Side-chain replacements in an antibody Fv against a HipA domain protein

The surface covered by the binder, on a bacterial HipA N-terminal subdomain 1 domain-containing protein, consisted mainly of helices and neighbouring loops, with hydrophobic side chains interspersed among polar ones. All structures and binding outcomes described here came from computation, and none was measured.

Target sequence: MRIGNKLEVIYKGNIKAGELWVDDDGYHFEYDDAFIEDVTTRPISVNMSKTQKSYHSKELFHYFKSILSEGENREQICKALSIDPSDDWSLLALTCQYDTIGAITVKNIEHGTV

Starting Fv: VH: EVQLLESGGGLVRPGGSLRLSCAASEFTFVLFVMVWVRQAPGKGLEWVSAINGLNLNTYYADSVKSRFTISRDNSKNTLYLQMNSLRAEDTAVYYCARHLGDGSSAFDLWGRGTLVTVSS VL: QSVLTQPPSVSAAPGQKVAVSCSGSSSNIGGGFLSWYQQLPGTAPKLLIYDNTKRPSGIPDRFSGSKSGTSATLGITGLQTGDEADYYCGTFDYDIMRYVFGGGTRLTVL

A model of the two together, with the target as the first chain:
């Protein structure tokens, strides 16, 4: 399974909300232009308003941290996937395909087919 | 071979309770959304409840909300449905199913079902 | 009460083809991914089609799926008597945040 440095953020199953990526400068999120301009869509998080297109943080944004597994469940998943339990990015990238219910989902563009 | 096997069905009076179990084997259970789907005699499929394997969030059909509780024990590869305040309309075969990942809206693995009959 | 609408029954002769329709709305079929299930008499449902058009391993290519707007179609060619079953469409509805099924279509092979 490949772990890339970029993920797509999907709204209501089929609308690209934006892209989330990591590099040497940390974590980045950028809204898709069509998504920002669509008055019918809500922001991905109350803390990530559509009035700002681009976001940067040294840590993974709170929303994406909040959808990850925690505690004993996280340890079990990380053991099954052979990843470091402290590695939020790898956990998100490798597990997003299984988080299939919700208004906001994440798609691993380097692992595109089942 | 991957499998799901339900148990715990039976005959119960209205107002009673039952707990269904679904044993999963030969796949990494903790990763998958698991669901209960029911089918009343001679009727179609009705989605009942779902539970996310990652964050453990739960979801319910309106017809069962507050009466049914879905849960899972990832260390035992087992899905549960606690059914309280049972009514005649809850009479159905209850299927355990696995939600296919990668953004799909599909159930790719089904158990054989367990019959719940709610009758005086 | 089905959010998704299917005809109650369809029929065709062995060797013929048949289509099963499924109608929904922009909050489900229109915006999401649709699946089809076969339920042979006395058995559990079995996935036939996922992601609108894809077949799981072991499903012959005479089963096909398509989607246009808020409607979907299951196509079955080369009908066999073993295809007599109930067929259900299913998808997620993003307005009510629930998985929904059609009412089912009984296929009879005459």
């Amino acid at each position: 399974m490949r772990i890339g440095n970029k993920l797509e953020v999907i709204y209501k199953g089929n609308i690209k909300a934006g892209e989330l990526w990591v590099d040497d400068d940390g974590y980045h999120f950028e809204y898709d232009d069509a998504f920002i301009e669509d008055v019918t869509t809500r922001p991905i998080s109350v803390n990530m308003s559509k009035t700002q297109k681009s976001y940067h943080s040294k840590e993974l944004f709170h929303y994406f941290k909040s959808i990850l597994s925690e505690g004993e469940n996280r340890e079990q998943i990380c053991k099954a996937l052979s990843i470091d339990p402290s590695d939020d990015w790898s956990l998100l990238a490798l597990t997003c395909q299984y988080d299939t219910i919700g208004a906001i989902t994440v798609k691993n563009i380097e692992h595109g087919t089942v | 071979e991957v499998q799901l096997l339900e148990s715990g069905g039976g005959l119960v009076r209205p107002g009673g309770s039952l707990r269904l179990s679904c044993a999963a084997s030969e796949f990494t259970f903790v990763l998958f959304v698991m669901v209960w789907v029911r089918q009343a005699p001679g009727k179609g499929l009705e989605w009942v409840s779902a539970i996310n394997g990652l964050n453990l969030n739960t979801y319910y059909a309106d017809s069962v909300k507050s009466r049914f509780t879905i849960s899972r024990d990832n260390s035992k590869n087992t899905l549960y449905l606690q059914m309280n305040s049972l009514r005649a309309e809850d009479t159905a075969v209850y299927y355990c199913a696995r939600h296919l990942g990668d953004g799909s809206s599909a159930f790719d693995l089904w158990g054989r079902g367990t019959l719940v009959t709610v009758s005086s | 009460q089905s959010v998704l609408t299917q005809p109650p029954s369809v029929s065709a002769a062995p060797g013929q083809k048949v289509a099963v329709s499924c109608s929904g709305s922009s909050s489900n079929i229109g915006g999401g991914f649709l699946s089809w299930y076969q339920q042979l008499p006395g058995t559990a449902p079995k996935l036939l089609i996922y992601d609108n058009t894809k077949r799981p391993s072991g499903i012959p290519d005479r089963f096909s799926g398509s989607k246009s707007g808020t409607s979907a179609t299951l196509g079955i060619t080369g009908l066999q008597t073993g295809d007599e079953a109930d067929y259900y469409c299913g998808t997620f509805d993003y307005d009510i945040m629930r998985y929904v099924f059609g009412g089912g279509t009984r296929l009879t092979v005459l």

Residues were numbered sequentially along each chain, not by an antibody scheme. Binder residues are marked heavy or light, and unmarked residues belong to the target. Initially, heavy CDR1 rested on the helical residues I77, L81 and Y98, heavy CDR2 hydrogen-bonded to N73 and D99, and heavy CDR3 to Q97 and T100. The light chain met K12 to N14, I101 and G102. Each mutant was made from, and compared with, the working design, meaning the best one up to that point.

(1) Once heavy N55->F and heavy D102->E were introduced, the Fv was predicted to bind far more weakly. Heavy N55 had lightly touched I67 and D99, and heavy D102 had shared a backbone hydrogen bond with Q97. The mutant could not be placed reliably on the target, so its contacts offered no explanation.

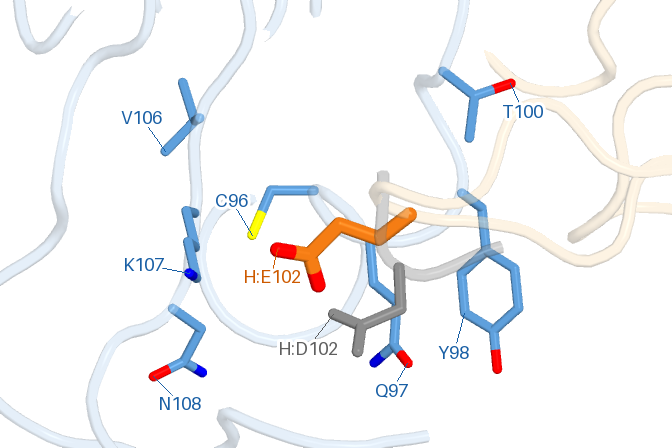
Heavy D102->E, overlaid on the earlier design's pose near Q97, Y98 and T100, with the old side chain gray, the new one orange and target residues blue. Throughout, dashed lines are the polar contacts of just the one model drawn; the discussion ignores those that don't recur across predictions.

(2) Relative to the working design, heavy Y59->V with light G30->L greatly weakened the modelled association. The valine still met I101, as the tyrosine had, while the leucine lost the glycine's marginal contact with N14. Light F92 also left I101, and heavy L54 left Y98 and D99, suggesting a loosening that involved both chains.

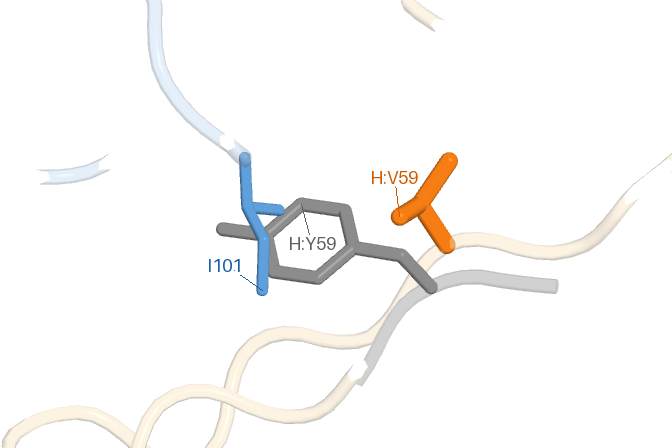
Heavy Y59->V beside target I101.

(3) When the binder took on heavy G53->A and heavy H99->L, the result was an improvement in predicted binding, and both were carried forward. The alanine preserved the backbone hydrogen bond to N73. The leucine gave up the histidine's hydrogen bond and packing with T100, only grazing Y98, T100 and I101. Heavy L54 left Y98 but gained a backbone bond to S69, heavy N52 packed against D99, and the bond to Q97 passed from heavy D102 to heavy G103. Alanine, being less flexible than glycine, may have steadied heavy CDR2, although neither replacement was tested alone.

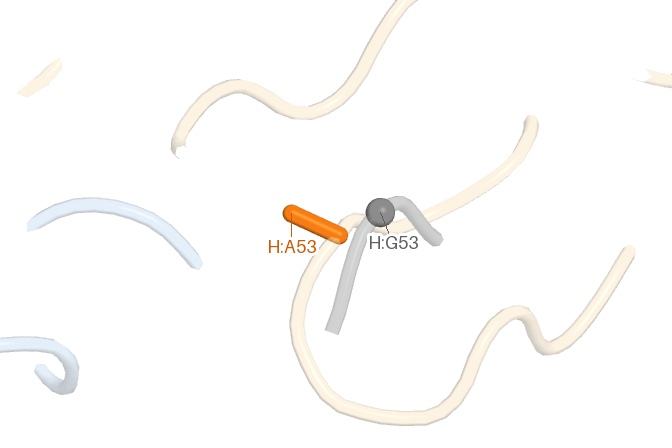
Heavy G53->A, with no target residue near enough to be drawn.

(4) In silico, heavy G101->Y with heavy S105->T lowered affinity for the target. The tyrosine lay against Y98, which the glycine had only brushed, and the threonine stayed as loosely associated with T100 as the serine. Heavy L31 and heavy F32 both lost Y98, and heavy G103 lost its bond to Q97. In this setting, the new ring may have displaced more useful packing than it supplied.

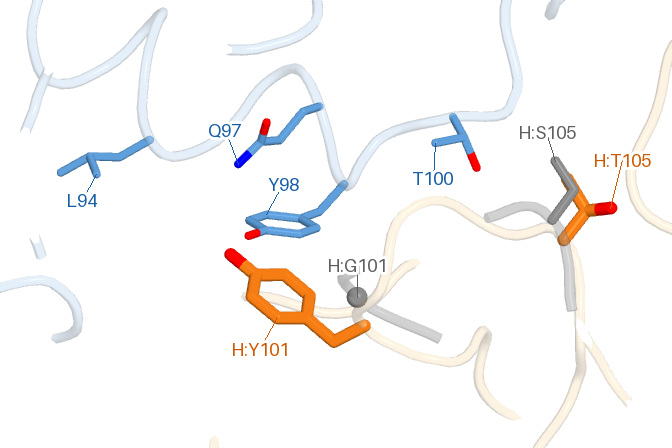
Heavy G101->Y and heavy S105->T with target Q97, Y98 and T100.

(5) With heavy V33->Y and heavy G101->Y in place, the Fv became a much weaker binder in the model. Heavy V33 had rested on D99, and heavy G101 had skimmed Q97 and Y98. No dependable arrangement of the complex emerged, so crowding by the two added rings remained a conjecture.

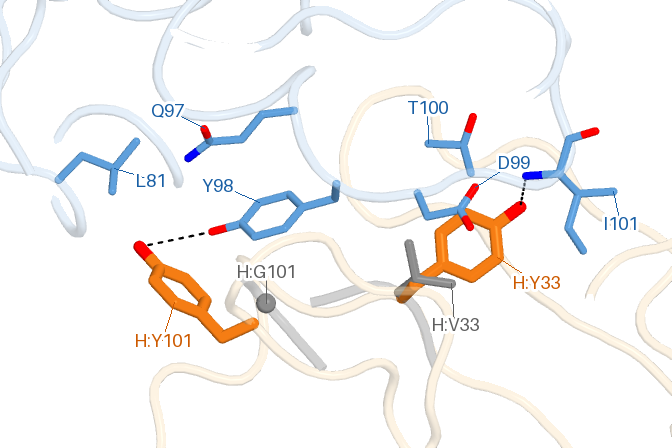
Heavy V33->Y and heavy G101->Y with target L81 and Q97 to I101.

(6) Compared with the working design, heavy L54->M with heavy G101->Y weakened the computed association. The leucine had contacted I67, L68 and T95 and bonded to the S69 backbone, whereas the methionine contacted I77 and T95 and bonded through its backbone to N73. The tyrosine again reached Y98. Backbone bonds from heavy G103 to Q97 and from heavy S104 to T100 disappeared, perhaps outweighing that gain.

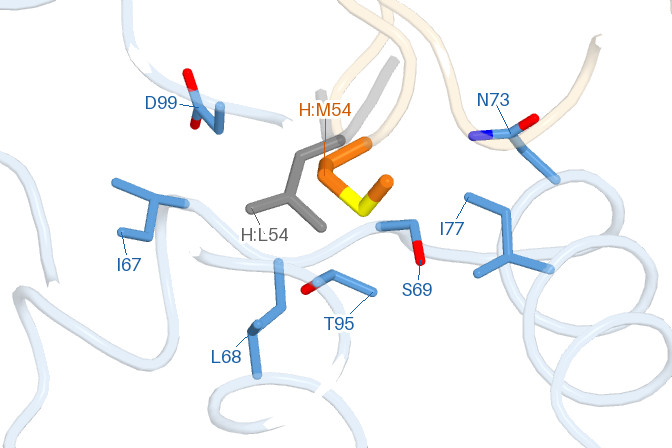
Heavy L54->M among target I67, L68, S69, N73, I77 and T95.

(7) Adopting heavy V30->L and heavy S105->T improved predicted binding, and this mutant became the working design. The valine had reached only I77, but the longer leucine spanned Q76, I77 and A80 along the helix. The threonine packed against T100, which the serine had scarcely met, and heavy L54 added L91. Broader nonpolar contact probably helped. Because mutant 4 also carried the threonine, the leucine was the likelier contributor, though it was not isolated.

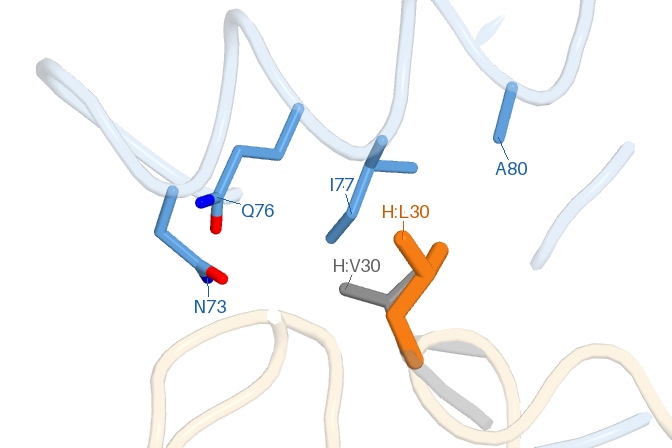
Heavy V30->L beside target N73, Q76, I77 and A80.

(8) In silico, heavy L54->M with light F33->T left affinity about the same, and neither was retained. The methionine reproduced the leucine's packing on I67, L68 and T95 and its backbone bonds to S69 and N73, while exchanging L91 for D99. The threonine lost only the phenylalanine's faint contact with G13. The two hydrophobic side chains at heavy position 54 thus appeared to do similar work here.

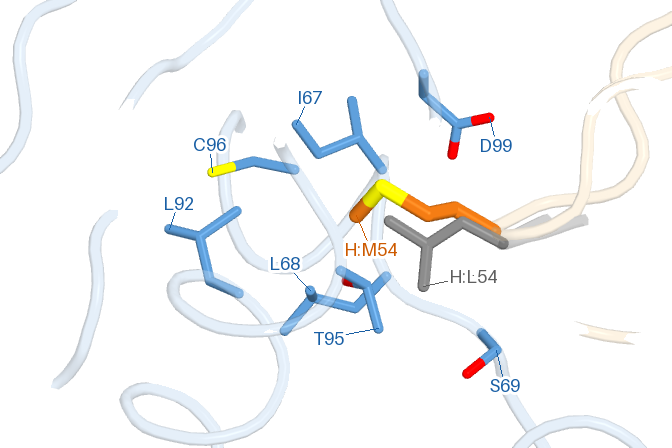
Heavy L54->M among target I67, L68, S69, T95 and D99.

(9) Once heavy F32->Y, heavy L54->M, heavy G101->Y and light F92->W were introduced, the Fv was predicted to bind more tightly, and all four were kept. The tryptophan retained packing on I101 and added a hydrogen bond to its backbone, which a phenylalanine ring cannot donate. Heavy L99 and light Y94 also closed onto I101, and light F33 onto G13. Heavy Y32 stayed on Y98, while heavy Y101 packed against Q97 and Y98. The methionine kept N73 and T95 but traded its predecessor's other contacts for I77. Since mutant 6 had fared worse with two of these replacements, the gain plausibly depended on heavy Y32, light W92 or the background inherited from mutant 7.

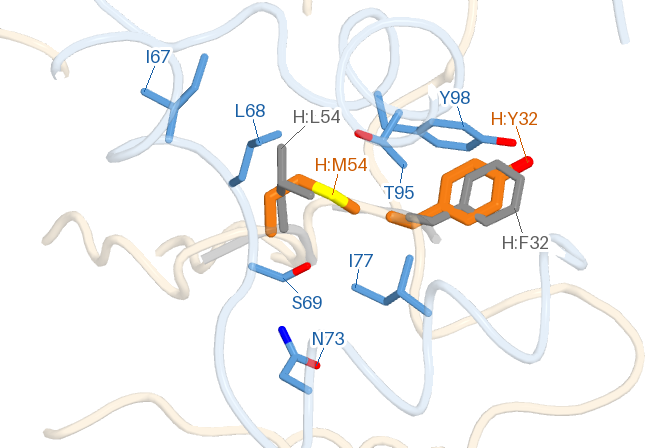
Heavy L54->M and heavy F32->Y with target residues including N73, I77, T95 and Y98.

(10) Relative to the new working design, heavy V33->Y, heavy A53->Y, heavy M54->S and light D95->E sharply weakened the modelled association. Heavy Y33 added a hydrogen bond to D99 and packing on I101, heavy Y53 reached T95, and the glutamate preserved the salt bridge to K12. The serine bonded to the S69 backbone but lacked the methionine's packing on I77 and T95. Heavy L31 and heavy Y32 also left Y98. New polar bonds apparently could not compensate for lost hydrophobic contact.

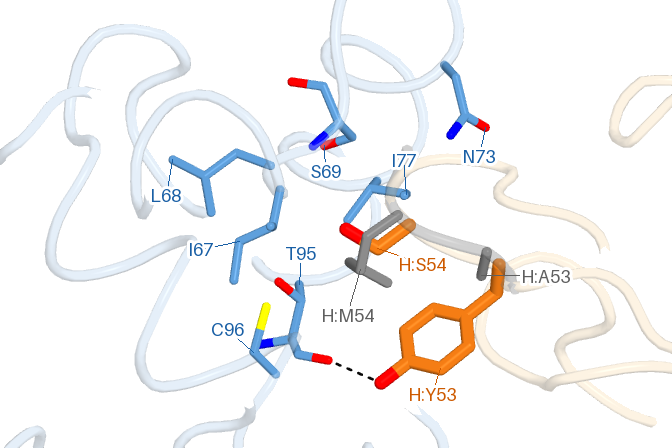
Heavy M54->S and heavy A53->Y near target S69, N73, I77 and T95.

(11) When the binder took on heavy Y101->R and heavy S104->Y, the result was a decline in predicted binding. The arginine kept Y98 but not Q97, and the tyrosine packed on T100 in place of the serine's backbone bond. Heavy L31 and heavy Y32 lost Y98, and heavy N52 lost its bond to D99. New backbone bonds from heavy CDR2 to D99 seemed an inadequate substitute.

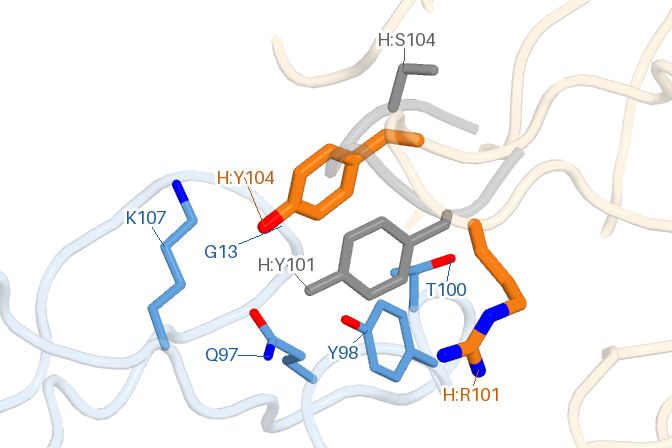
Heavy Y101->R and heavy S104->Y near target Q97, Y98 and T100.

(12) By computation, heavy V33->A with heavy M54->Q lowered affinity. The alanine lost the valine's packing on D99 and merely grazed Y98. The glutamine kept T95 but turned from I77 and N73 to D99. Hydrogen bonds from heavy N52, heavy S104 and light W92 to D99, T100 and I101, respectively, were lost as others formed, suggesting a less favourable fit around that loop.

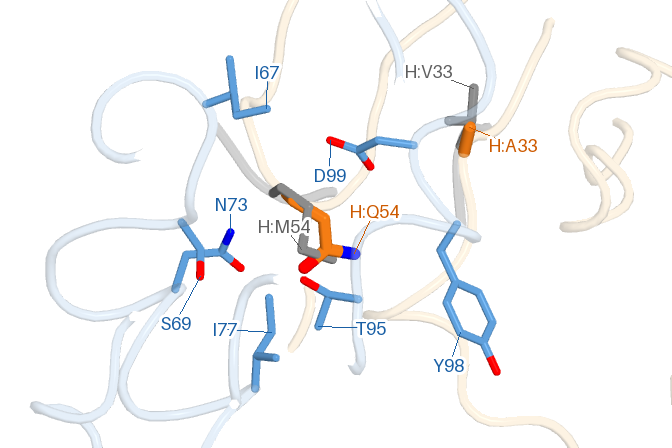
Heavy M54->Q and heavy V33->A near target I77, T95, Y98 and D99.

(13) After heavy V33->I and heavy A50->G were introduced, the Fv was expected to bind far more weakly. The isoleucine kept D99 and added I101, while the glycine lost the alanine's slight contact with I101. Farther away, heavy L30 left A80, and heavy L31 and heavy Y32 left Y98. These small changes in volume may have shifted heavy CDR1 on the helices.

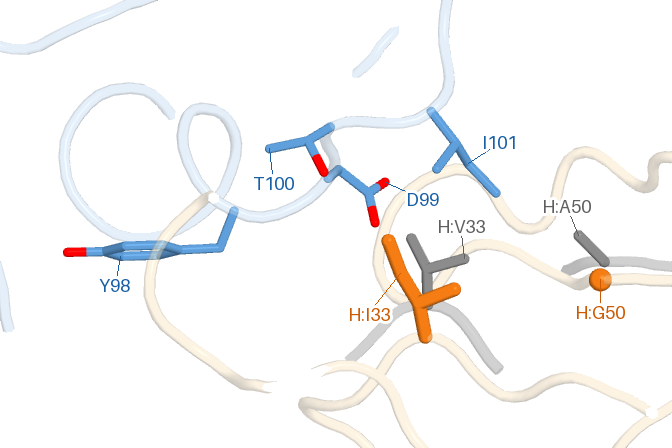
Heavy V33->I and heavy A50->G beside target Y98 to I101.

(14) Against the working design, heavy L31->R, heavy A53->G, heavy L99->N and light G31->L greatly weakened the predicted association. Heavy L31 had packed on L81 and Y98, and heavy L99 on I101, while the backbones of heavy A53 and light G31 had bonded to N73 and N14, respectively. The mutant's placement was too uncertain to assign contacts. Setting charged or polar groups against hydrophobic patches was one possible cause.

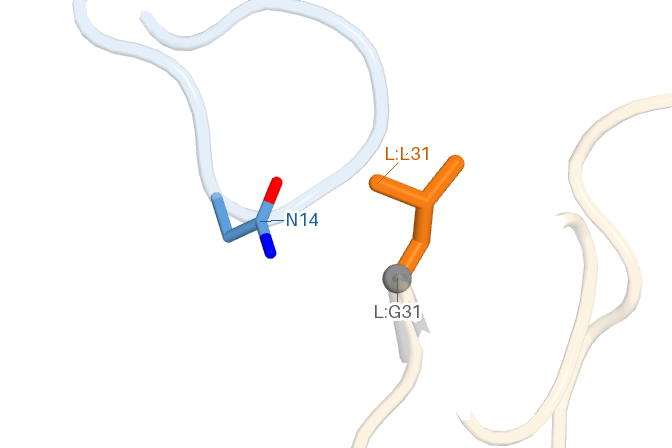
Light G31->L, overlaid on the earlier design's pose beside target N14.

(15) Giving the binder heavy L31->F and light W92->P produced a large loss of predicted binding. The phenylalanine kept L81 but exchanged Y98 for A80. The proline made no stable target contact, forfeiting the tryptophan's packing and hydrogen bond at I101. Heavy L30, heavy Y32 and heavy L99 lost A80, Y98 and I101, respectively, so both the helical face and the loop appeared to be disturbed.

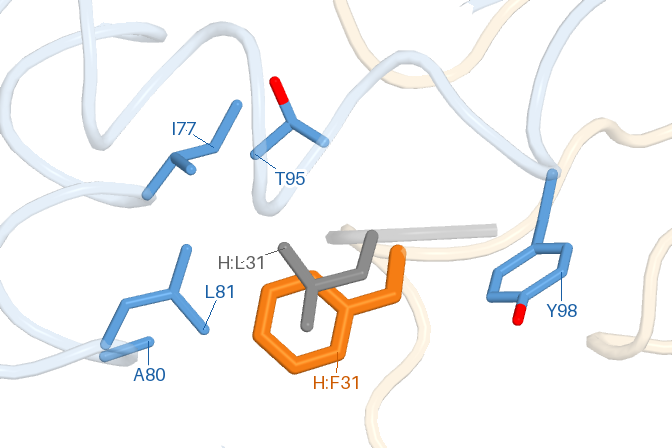
Heavy L31->F among target I77, A80, L81, T95 and Y98.

The best design overall was mutant 9, which was predicted to bind far better than the starting Fv. It combined heavy V30->L, heavy F32->Y, heavy G53->A, heavy L54->M, heavy H99->L, heavy G101->Y, heavy S105->T and light F92->W, and its interface was modelled with confidence.

Final Fv: VH: EVQLLESGGGLVRPGGSLRLSCAASEFTFLLYVMVWVRQAPGKGLEWVSAINAMNLNTYYADSVKSRFTISRDNSKNTLYLQMNSLRAEDTAVYYCARLLYDGSTAFDLWGRGTLVTVSS VL: QSVLTQPPSVSAAPGQKVAVSCSGSSSNIGGGFLSWYQQLPGTAPKLLIYDNTKRPSGIPDRFSGSKSGTSATLGITGLQTGDEADYYCGTWDYDIMRYVFGGGTRLTVL

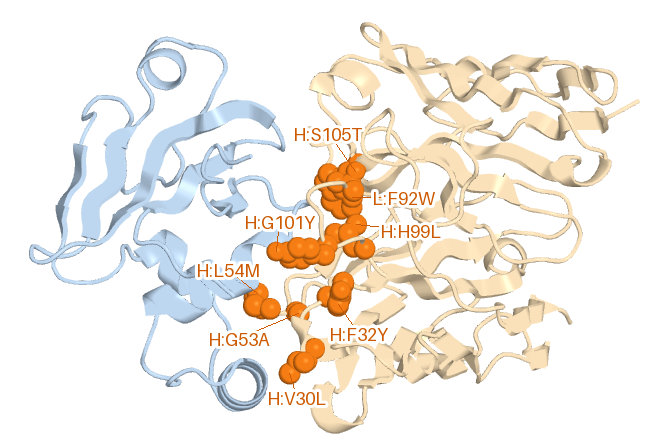
The whole final complex, with the target pale blue, the binder pale orange and side chains that differ from the start shown as orange spheres.

On the target's helices, the predictions favoured hydrophobic coverage: leucine at heavy 30 for Q76, I77 and A80, leucine at heavy 31 for L81 and Y98, an aromatic ring at heavy 32 for Y98, and leucine or methionine at heavy 54 for T95. Alanine suited heavy 53, whose backbone bonded to N73. Tyrosine at heavy 101 featured in an improvement in only one combination.

Around the D99 to I101 loop, they favoured valine at heavy 33 and a hydrogen-bonding asparagine at heavy 52 beside D99. I101 was enclosed by heavy Y59, heavy L99, heavy T105, light Y94 and light W92, the last also bonding to its backbone. At the edge, an acidic residue at light 95 paired with K12.

The predictions disfavoured mutants that resized heavy V33, put polar side chains at heavy 54, or removed the aromatic rings at heavy 59 or light 92, although each of these replacements came with others. The most consistent warning was the loss of heavy CDR1 packing on Y98, which accompanied weaker predicted binding even when new contacts formed elsewhere.